The target is a luciferase-like monooxygenase from Mycobacteriaceae: MTFLTVNASVAETTEEAQALLLPQLQMMGRLRTGQPLGALDLVEDAEATTMTPQAQAVVASGLRRAVVGSPTEAAEQVRALAEEFDVDEVMINPVGSARRGAEPATATARDTTLELLAKELF

The starting binder is a nanobody, numbered sequentially along its chain: QVQLQESGGGLVQAGGSLRLSCAASGSGVKFKVAGWYRQAPGKQREFVAISKLSATLYAGSVKGRFTISRDNAKNTVYLQMNSLEPEDTAVYYCNVDHRRRDYWGQGTQVTVSA

This is the structural model for those sequences.
């Protein structure tokens, strides 16, 4: 059995899915460029962040590799990855962050990613 | 087998605009991910913009001034560059991902004079 793991962010719109993904991409940018890590940013804080060119390149690479978008777009990306890499399974790692004011005990963006993608694939 | 042809570069005064084009050709090419990168003399190549389906991402230094777009019928990706500054002077490269492979154009020179 073979599989590929991908980070994913799925929401009703592509714009929201990307916004929810940005904090995780920036965290990877800091990690890969040796910057201090902290808690995952909220969407609003990530949108206000300025990063070095080196870290921005890591963010761009992460966006190229992630599954991101509406449910239909994300399902298409998953199917394309399974075909392109000829794997039996694509493992989904939901990585979306939260907007300011979200309930502290929820991982709503990550739960929503899994729910919406499952409905589209099955 | 994918070939990329960039065009639209040139000399422009600060504050001006240019539109770069990158036409992809080759058997069966339909790209889902395309981007622009740039390299100024003596510096590392840096990310400028990327389009993945309807998602876009811009480098902070160009956000609000540059817009990436695509015409899928023509297999062409564009970079609209407004409010150009001398610091935007570089060779601009387009990049596409097709069938698990990255393809790069030859680059087009953009020079922004004060």
């Amino acid at each position: 059995m073979t599989f590929l793991t991908v980070n994913a962010s799925v929401a009703e719109t592509t714009e929201e899915a990307q916004a929810l993904l940005l904090p995780q991409l920036q965290m990877m940018g800091r990690l890969r460029t040796g910057q201090p890590l902290g808690a995952l940013d909220l969407v609003e804080d990530a949108e206000a962040t300025t990063m070095t060119p080196q870290a921005q390149a890591v963010v761009a690479s992460g966006l190229r590799r992630a599954v991101v978008g509406s449910p239909t777009e994300a399902a298409e990306q998953v199917r394309a990855l399974a075909e392109e890499f000829d794997v039996d399974e694509v493992m989904i790692n939901p990585v979306g962050s939260a907007r300011r004011g979200a309930e502290p005990a929820t991982a709503t963006a990550r739960d929503t990613t899994l729910e919406l993608l499952a409905k589209e694939l099955f | 087998q994918v070939q990329l042809q960039e065009s639209g570069g040139g000399l422009v005064q600060a504050g001006g605009s240019l539109r770069l084009s990158c036409a992809a050709s080759g058997s069966g090419v339909k790209f889902k991910v395309a981007g622009w990168y740039r390299q100024a003399p003596g510096k590392q190549r840096e990310f400028v913009a990327i389009s993945k389906l309807s998602a876009t991402l811009y480098a902070g230094s160009v956000k609000g001034r540059f817009t990436i777009s695509r015409d899928n019928a023509k297999n062409t990706v564009y970079l609209q560059m407004n409010s150009l500054e001398p610091e935007d002077t570089a060779v601009y490269y387009c990049n596409v991902d097709h069938r698990r492979r990255d393809y790069w154009g030859q680059g087009t020179q953009v020079t922004v004079s004060a």

None of these binders was made or tested; both the structures and the effects on binding are predictions.

## Mutant 1: N95S

In the starting design, our first reference, Asn95 of CDR3 hydrogen-bonded to the target's Arg64. The predicted effect of N95S on binding was neutral, so the reference stood. Serine kept the hydrogen bond, suggesting that a smaller polar group could do the same job, and the binder's Arg100 picked up a contact with target Leu81.

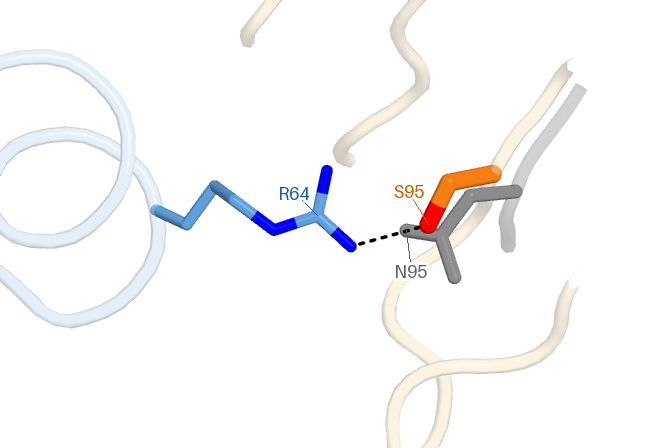
N95S beside target Arg64, with the old side chain gray, the new one orange and target residues blue. Throughout, dashed lines are the polar contacts of just the one model drawn; a bond that most other predictions lack is treated as absent in the text.

## Mutant 2: K52P and D97E

Lys52 in CDR2 lay against target Arg64 and hydrogen-bonded to the backbone of Leu63, Arg64 and Ala66, while Asp97 in CDR3 formed a salt bridge with Arg64. Swapping in proline and glutamate brought a decline in predicted binding. The mutant could not be placed reliably. Proline has no amine to offer backbone carbonyls, and glutamate carries its charge farther out than aspartate, so either swap could have been responsible.

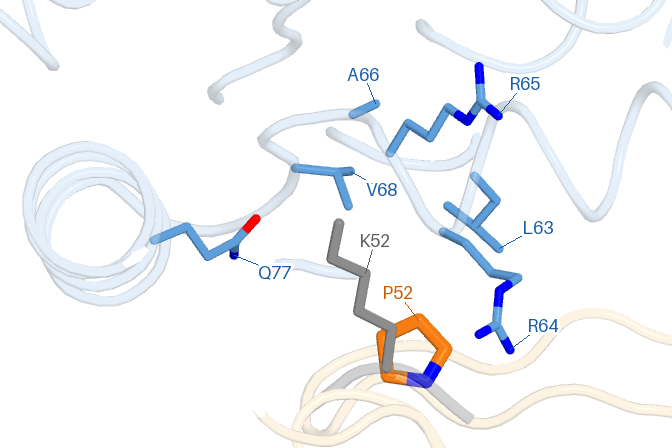
K52P laid onto the earlier pose, near target Leu63, Arg64 and Ala66.

## Mutant 3: T56R and R100K

Thr56 in CDR2 bonded through its backbone to target Gln18, and Arg100 in CDR3 rested on target Phe85. With T56R and R100K, modelled binding came out weaker than the reference. No dependable pose emerged. Lysine preserved the charge at 100, so I would suspect the long, newly charged side chain at 56, though the pair was never separated.

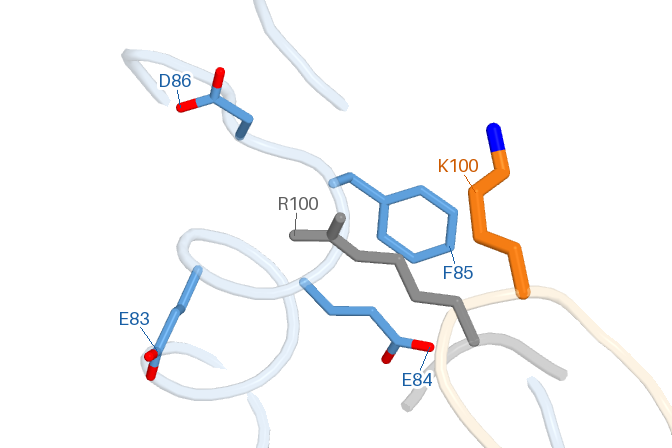
R100K beside target Glu84 and Phe85.

## Mutant 4: R100N

This swap addressed Arg100 alone, and with it the contact to target Phe85. For R100N, the prediction was binding unchanged from the reference, which was retained. Asparagine still touched Phe85 and made a backbone hydrogen bond to target Glu84, while the binder's Lys52 no longer lay against Arg64. Positive charge at 100 appeared dispensable, despite the acidic neighbor.

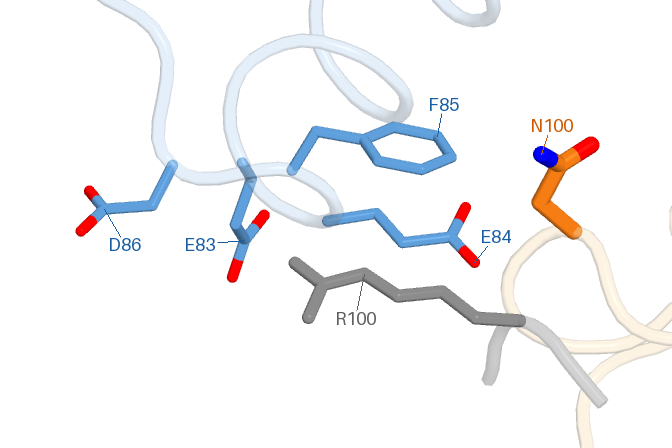
R100N with target Glu84 and Phe85.

## Mutant 5: I50K and L53G

Two hydrophobic CDR2 residues changed together: Ile50, which leaned on target Arg64, and Leu53, which leaned on target Gln77. The I50K and L53G pair compromised predicted affinity and left the pose uncertain. Lysine would put a positive charge beside the arginine, while glycine would remove a side chain and loosen the loop. Either could have cost something.

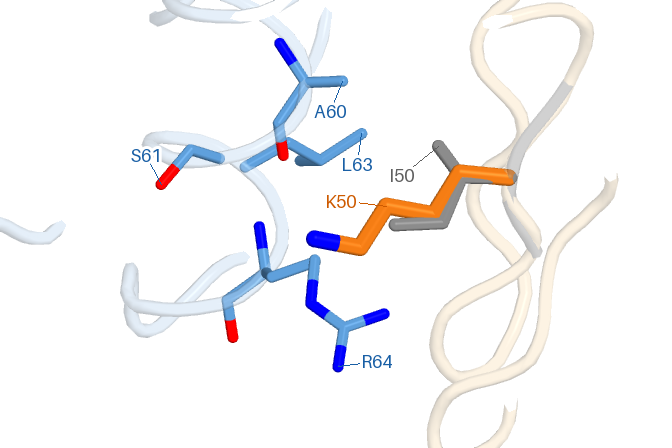
I50K laid onto the earlier pose, near target Ala60, Leu63 and Arg64.

## Mutant 6: S54T

Ser54 in CDR2 sat against target Thr14 and hydrogen-bonded to both it and Glu73. The computed effect of S54T on binding was negative. Threonine keeps the hydroxyl, yet no convincing complex was found. My inference is that this site had little room for an extra methyl group, or that branching turned the hydroxyl away from its partners.

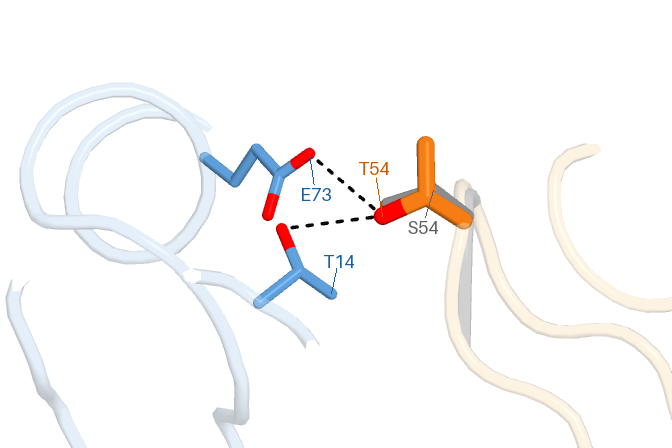
S54T with target Thr14 and Glu73.

## Mutant 7: L53S and Y58R

In CDR2, Leu53 contacted target Gln77, whereas Tyr58 only grazed target Gln56. Changing them to serine and arginine made no appreciable difference to predicted binding, and neither was kept. Ser53 just brushed Glu73 and Gln77, and Arg58 made a backbone hydrogen bond to Gln56. The binder's Lys52 and Arg100 gained contacts with target Leu63 and Leu81, respectively. Leucine at 53 seemed replaceable, although these gains may have masked a loss.

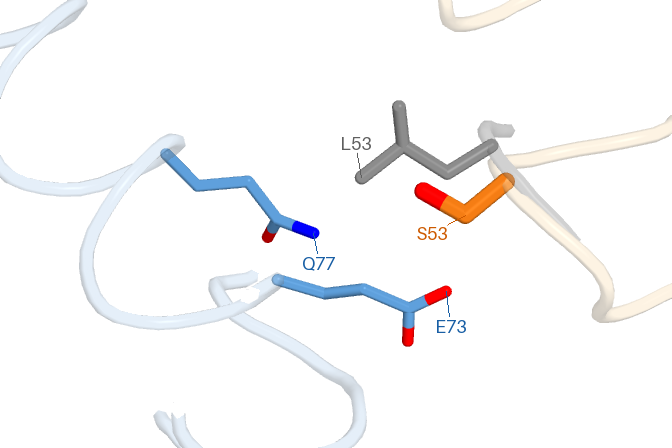
L53S beside target Glu73 and Gln77.

## Mutant 8: T56I and D102F

The binder's Thr56 had its backbone bond to target Gln18, and Asp102 in CDR3 formed a salt bridge with target Arg64. With T56I and D102F, predicted binding came out stronger, and this mutant became the reference. Ile56 retained the backbone bond, which needs no side-chain hydroxyl. Phe102 traded the salt bridge for packing against Arg64, reasonable chemistry for an aromatic ring beside an arginine, especially with Asp97 still supplying a counter-charge. Neither swap could be credited alone.

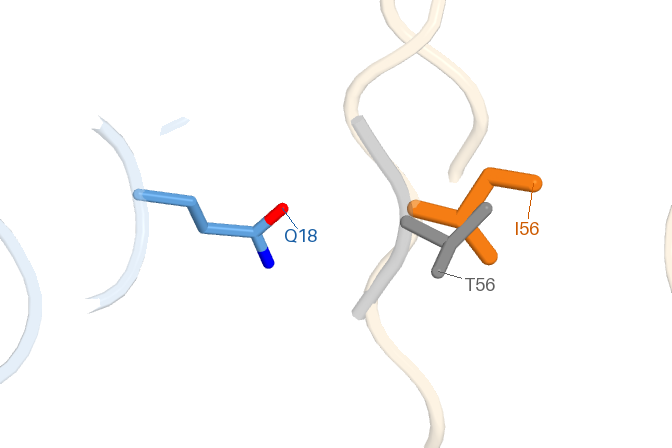
T56I beside target Gln18.

## Mutant 9: S54E and I56L

In CDR2, Ser54 now touched target Thr14 and hydrogen-bonded to Glu73, and Ile56 held the backbone bond to Gln18. For S54E with I56L, the prediction was weakened binding. Leu56 preserved that bond, and the binder's Leu53 gained a contact with Glu73. Glu54 still touched Thr14 but replaced the hydrogen bond with a negative charge close to Glu73. Repulsion seemed the likeliest cause, and together with S54T it suggested a site suited to a small, neutral side chain.

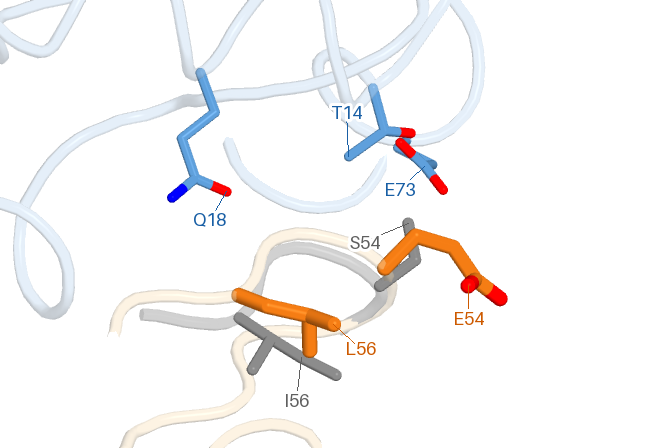
S54E and I56L with target Thr14, Gln18 and Glu73.

## Mutant 10: V33L and L57S

Val33 in CDR1 lay against target Arg64, and Leu57 in CDR2 covered a hydrophobic patch formed by the target's helical Val59, Ala60 and Leu63. Together, V33L and L57S severely compromised predicted affinity. There was no trustworthy pose to inspect. Serine would leave the patch largely uncovered, and leucine at 33 might crowd the residues around Arg64; both may have contributed.

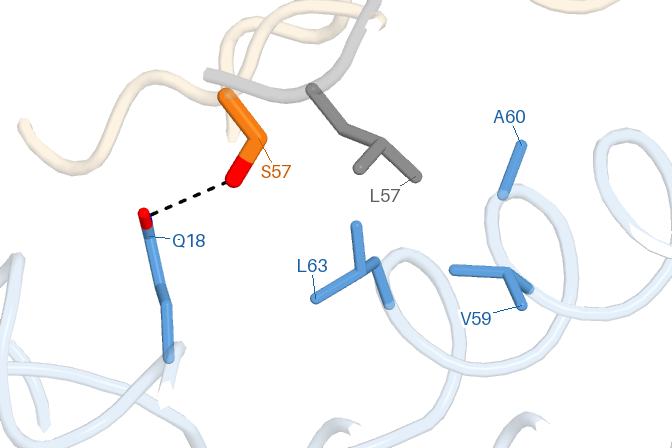
L57S near target Val59, Ala60 and Leu63.

## Mutant 11: D97Q

Asp97 in CDR3 both packed against target Arg64 and paired with its charge. The predicted effect of D97Q was strongly negative, and the binder could no longer be positioned with confidence. Since this swap came alone, the loss belonged to position 97. Glutamine is neutral and longer, so it probably both forfeited the salt bridge and fitted the space poorly.

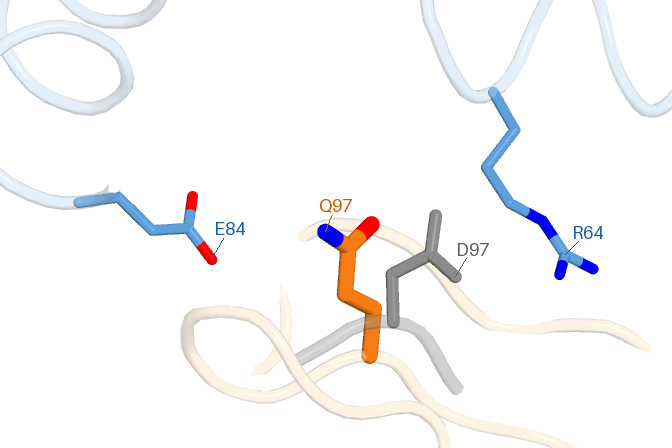
D97Q with target Arg64 and Glu84.

## Mutant 12: R100I and F102E

In CDR3, Arg100 rested on target Phe85 with a backbone bond to Glu84, and Phe102 lay against target Arg64. Swapping in isoleucine and glutamate improved predicted binding, and the mutant became the reference. Ile100 nestled against Glu84 and Phe85, and the binder's Leu53 gained a contact with Glu73. Glu102 kept the packing on Arg64 and restored a salt bridge, combining what phenylalanine and aspartate had offered separately. That is an attractive explanation, but the swaps were not tried apart.

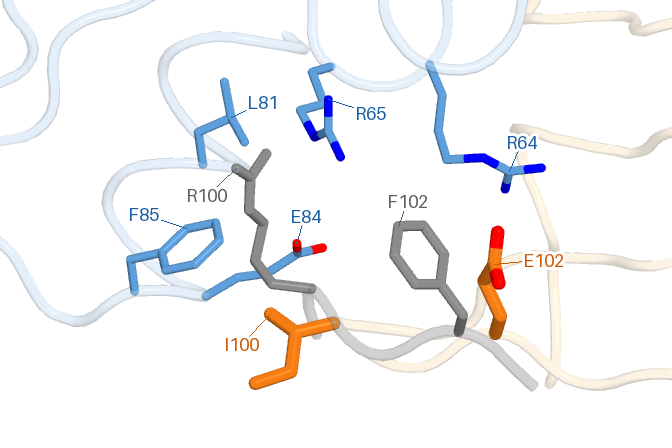
R100I and F102E with target Arg64, Glu84 and Phe85.

## Mutant 13: D97P

Asp97 still packed against target Arg64 and formed its salt bridge, now alongside Glu102. With D97P, modelled binding came out weaker than the reference. Proline kept the packing but lost the charge pair. The binder's Arg99 gained packing and a backbone bond with target Glu84, while Ile100 lost its Glu84 contact and Ser54 a hydrogen bond to target Thr14. As with glutamine, removing the acid was costly, so a second acid at 102 apparently could not stand in for it.

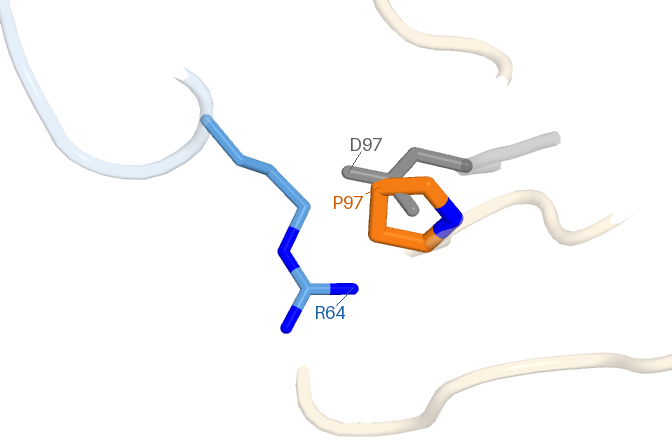
D97P beside target Arg64.

## Mutant 14: I100V

Ile100 in CDR3 sat against target Glu84 and Phe85. For I100V, the prediction was unchanged binding, and isoleucine stayed. Valine reached both residues, suggesting that the extra carbon added little. Elsewhere, the backbone bond from framework Gly60 to target Gln56 disappeared without evident cost.

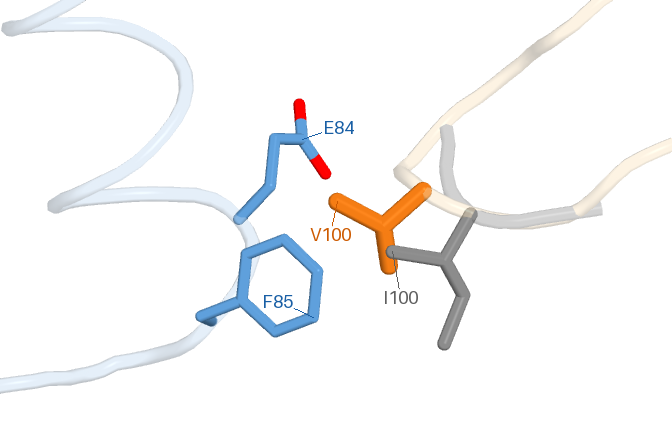
I100V with target Glu84 and Phe85.

## Mutant 15: V33T and A55V

Val33 in CDR1 contacted target Arg64, and Ala55 in CDR2 contacted target Gln18. The V33T and A55V pair reduced predicted affinity. The pose shifted, leaving Thr33 only skimming Arg64 and Val55 against Glu73. The binder's Lys32 lost its salt bridge to target Glu76, and framework Phe47 moved from target Gln56 and Ala57 to Leu63. New contacts from the binder's Gln44 to target Pro53 and from Leu53 to Glu76 did not compensate. Extra bulk at 55 may have displaced the loop, though polarity at 33 could also have mattered.

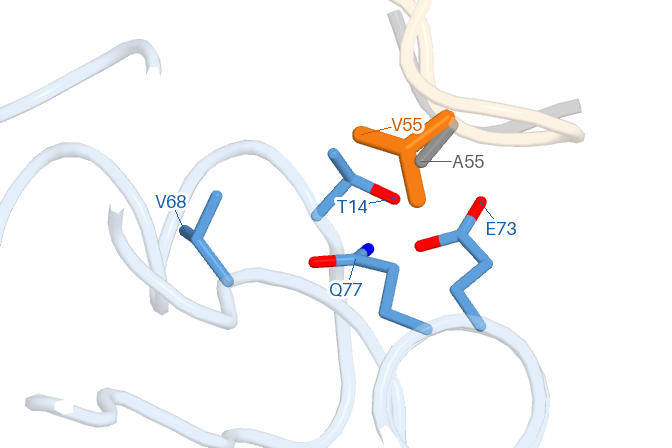
A55V near target Thr14 and Glu73, with the old binder laid onto the new pose.

## Mutant 16: K52Y and L57H

In CDR2, Lys52 touched target Arg64 and bonded to the backbone of Leu63, Arg64 and Ala66, while Leu57 covered target Val59 and Ala60. The computed effect of K52Y with L57H was negative. The nanobody adopted a different pose, with Tyr52 against target Leu22 and Val59, and His57 touching and hydrogen-bonding to Gln56. Lysine's amine suits the exposed carbonyls at the end of a helix, so losing it may have released the original pose, as may putting a polar ring on the hydrophobic patch.

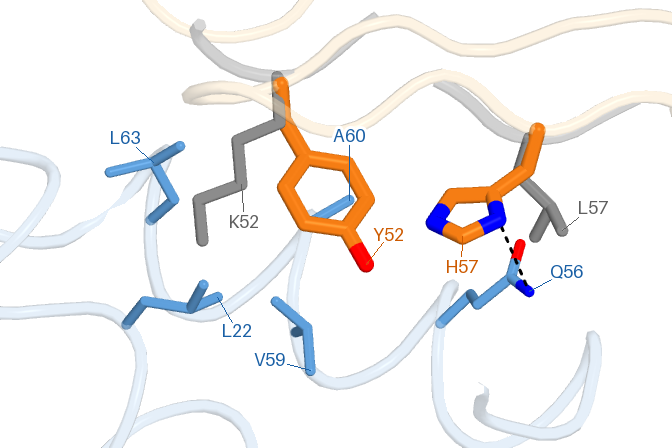
K52Y and L57H near target Leu22, Gln56 and Val59, with the old binder laid onto the new pose.

## Mutant 17: A59G and I100Q

The binder's Ala59 in CDR2 made only glancing contact with target Gln56, and Ile100 lay on target Glu84 and Phe85. Changing them to glycine and glutamine left predicted binding about the same, and the reference stood. Gly59 remained peripheral, while Gln100 kept both contacts and added a hydrogen bond to Glu84. Position 100 again seemed to accept polar and nonpolar side chains alike.

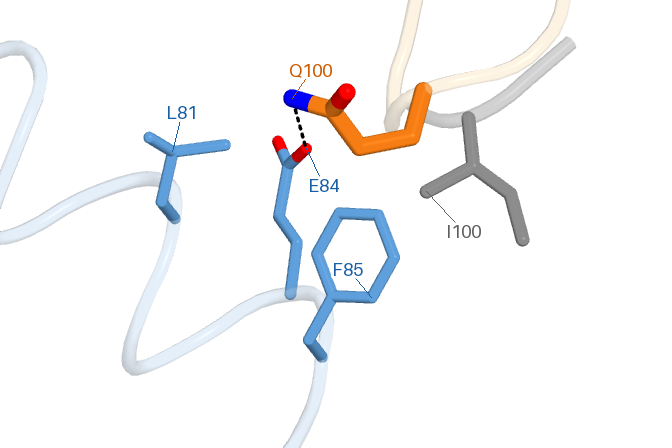
I100Q with target Leu81, Glu84 and Phe85.

## Mutant 18: I50L and N95F

Ile50 in CDR2 pressed against target Arg64, and Asn95 in CDR3 hydrogen-bonded to it. With I50L and N95F, predicted binding came out about equal to the reference, and neither swap was kept. Leu50 reached both Leu63 and Arg64, Phe95 lay against Arg64, and the binder's Arg99 touched target Glu84. However, Val33 and Asp97 lost their packing on Arg64, and Gly60 its bond to target Gln56. The mutant seemed to exchange contacts evenly, and the hydrogen bond at 95 was apparently not essential.

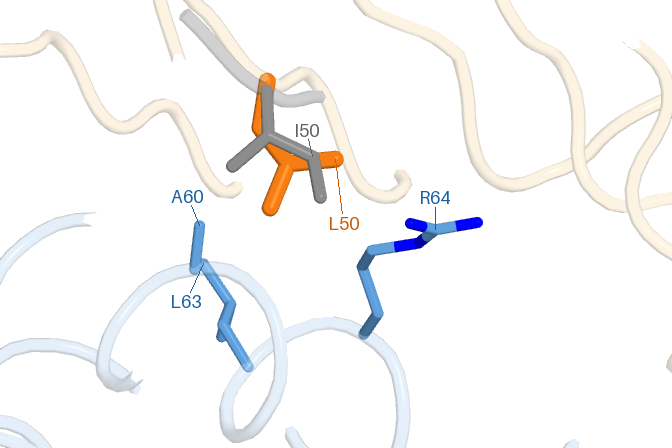
I50L with target Ala60, Leu63 and Arg64.

## Mutant 19: L57M

Leu57 in CDR2 lay on target Val59 and Ala60. For L57M, the prediction was improved binding, and methionine was kept. It contacted Val59 and Leu63, probably because its longer, flexible chain fitted the patch while staying nonpolar. The binder's Lys52 gained a contact with target Gln77, and Ser54 a backbone bond to Glu73, although Ser54 lost its packing on Thr14 and Phe47 its contact with target Ala57.

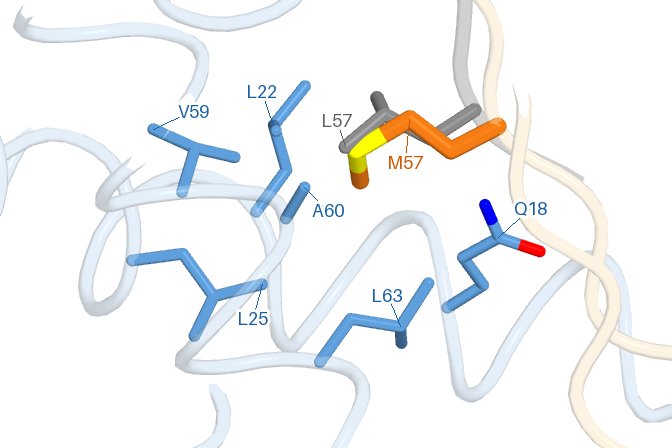
L57M among target Leu22, Val59, Ala60 and Leu63.

## The final design and what the target wants

Mutant 19 was the best overall, carrying T56I, L57M, R100I and D102E relative to the start: QVQLQESGGGLVQAGGSLRLSCAASGSGVKFKVAGWYRQAPGKQREFVAISKLSAIMYAGSVKGRFTISRDNAKNTVYLQMNSLEPEDTAVYYCNVDHRIREYWGQGTQVTVSA

Its predicted binding was far better than the starting design's, though confidence in the modelled interface was only moderate.

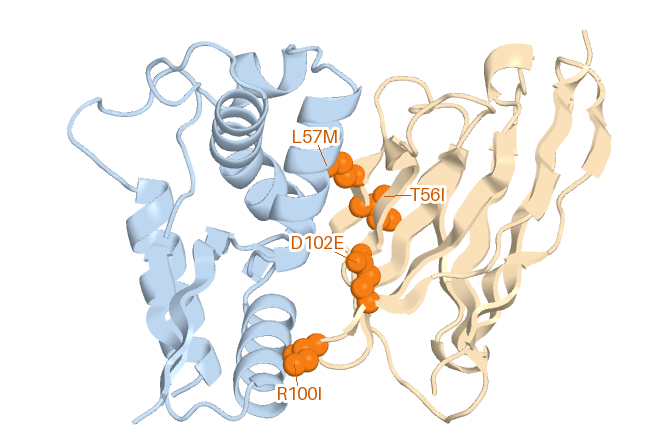
The final complex, with the target pale blue, the binder pale orange and side chains that differ from the start as orange spheres.

The predictions favored a binder built around target Arg64. Asp97 supplied the key salt bridge and Glu102 another, Val33 and Ile50 provided nonpolar packing, and Asn95 and framework Tyr37 added hydrogen bonds. In CDR2, they favored Lys52 for the target backbone at Leu63, Arg64 and Ala66, a small Ser54 for Thr14 and Glu73, and a flexible hydrophobic Met57 for Val59 and Leu63. Ile56 met target Gln18 through its backbone. Position 100, against target Glu84 and Phe85, accepted varied side chains, and 53 and 95 also appeared tolerant.

The clearest things to avoid were removing the acid at 97 and enlarging Ser54. On the weaker evidence of paired swaps, the predictions also disfavored replacing Lys52 or Val33, positive charge at 50 or 56, extra bulk at 55, and polar side chains at 57.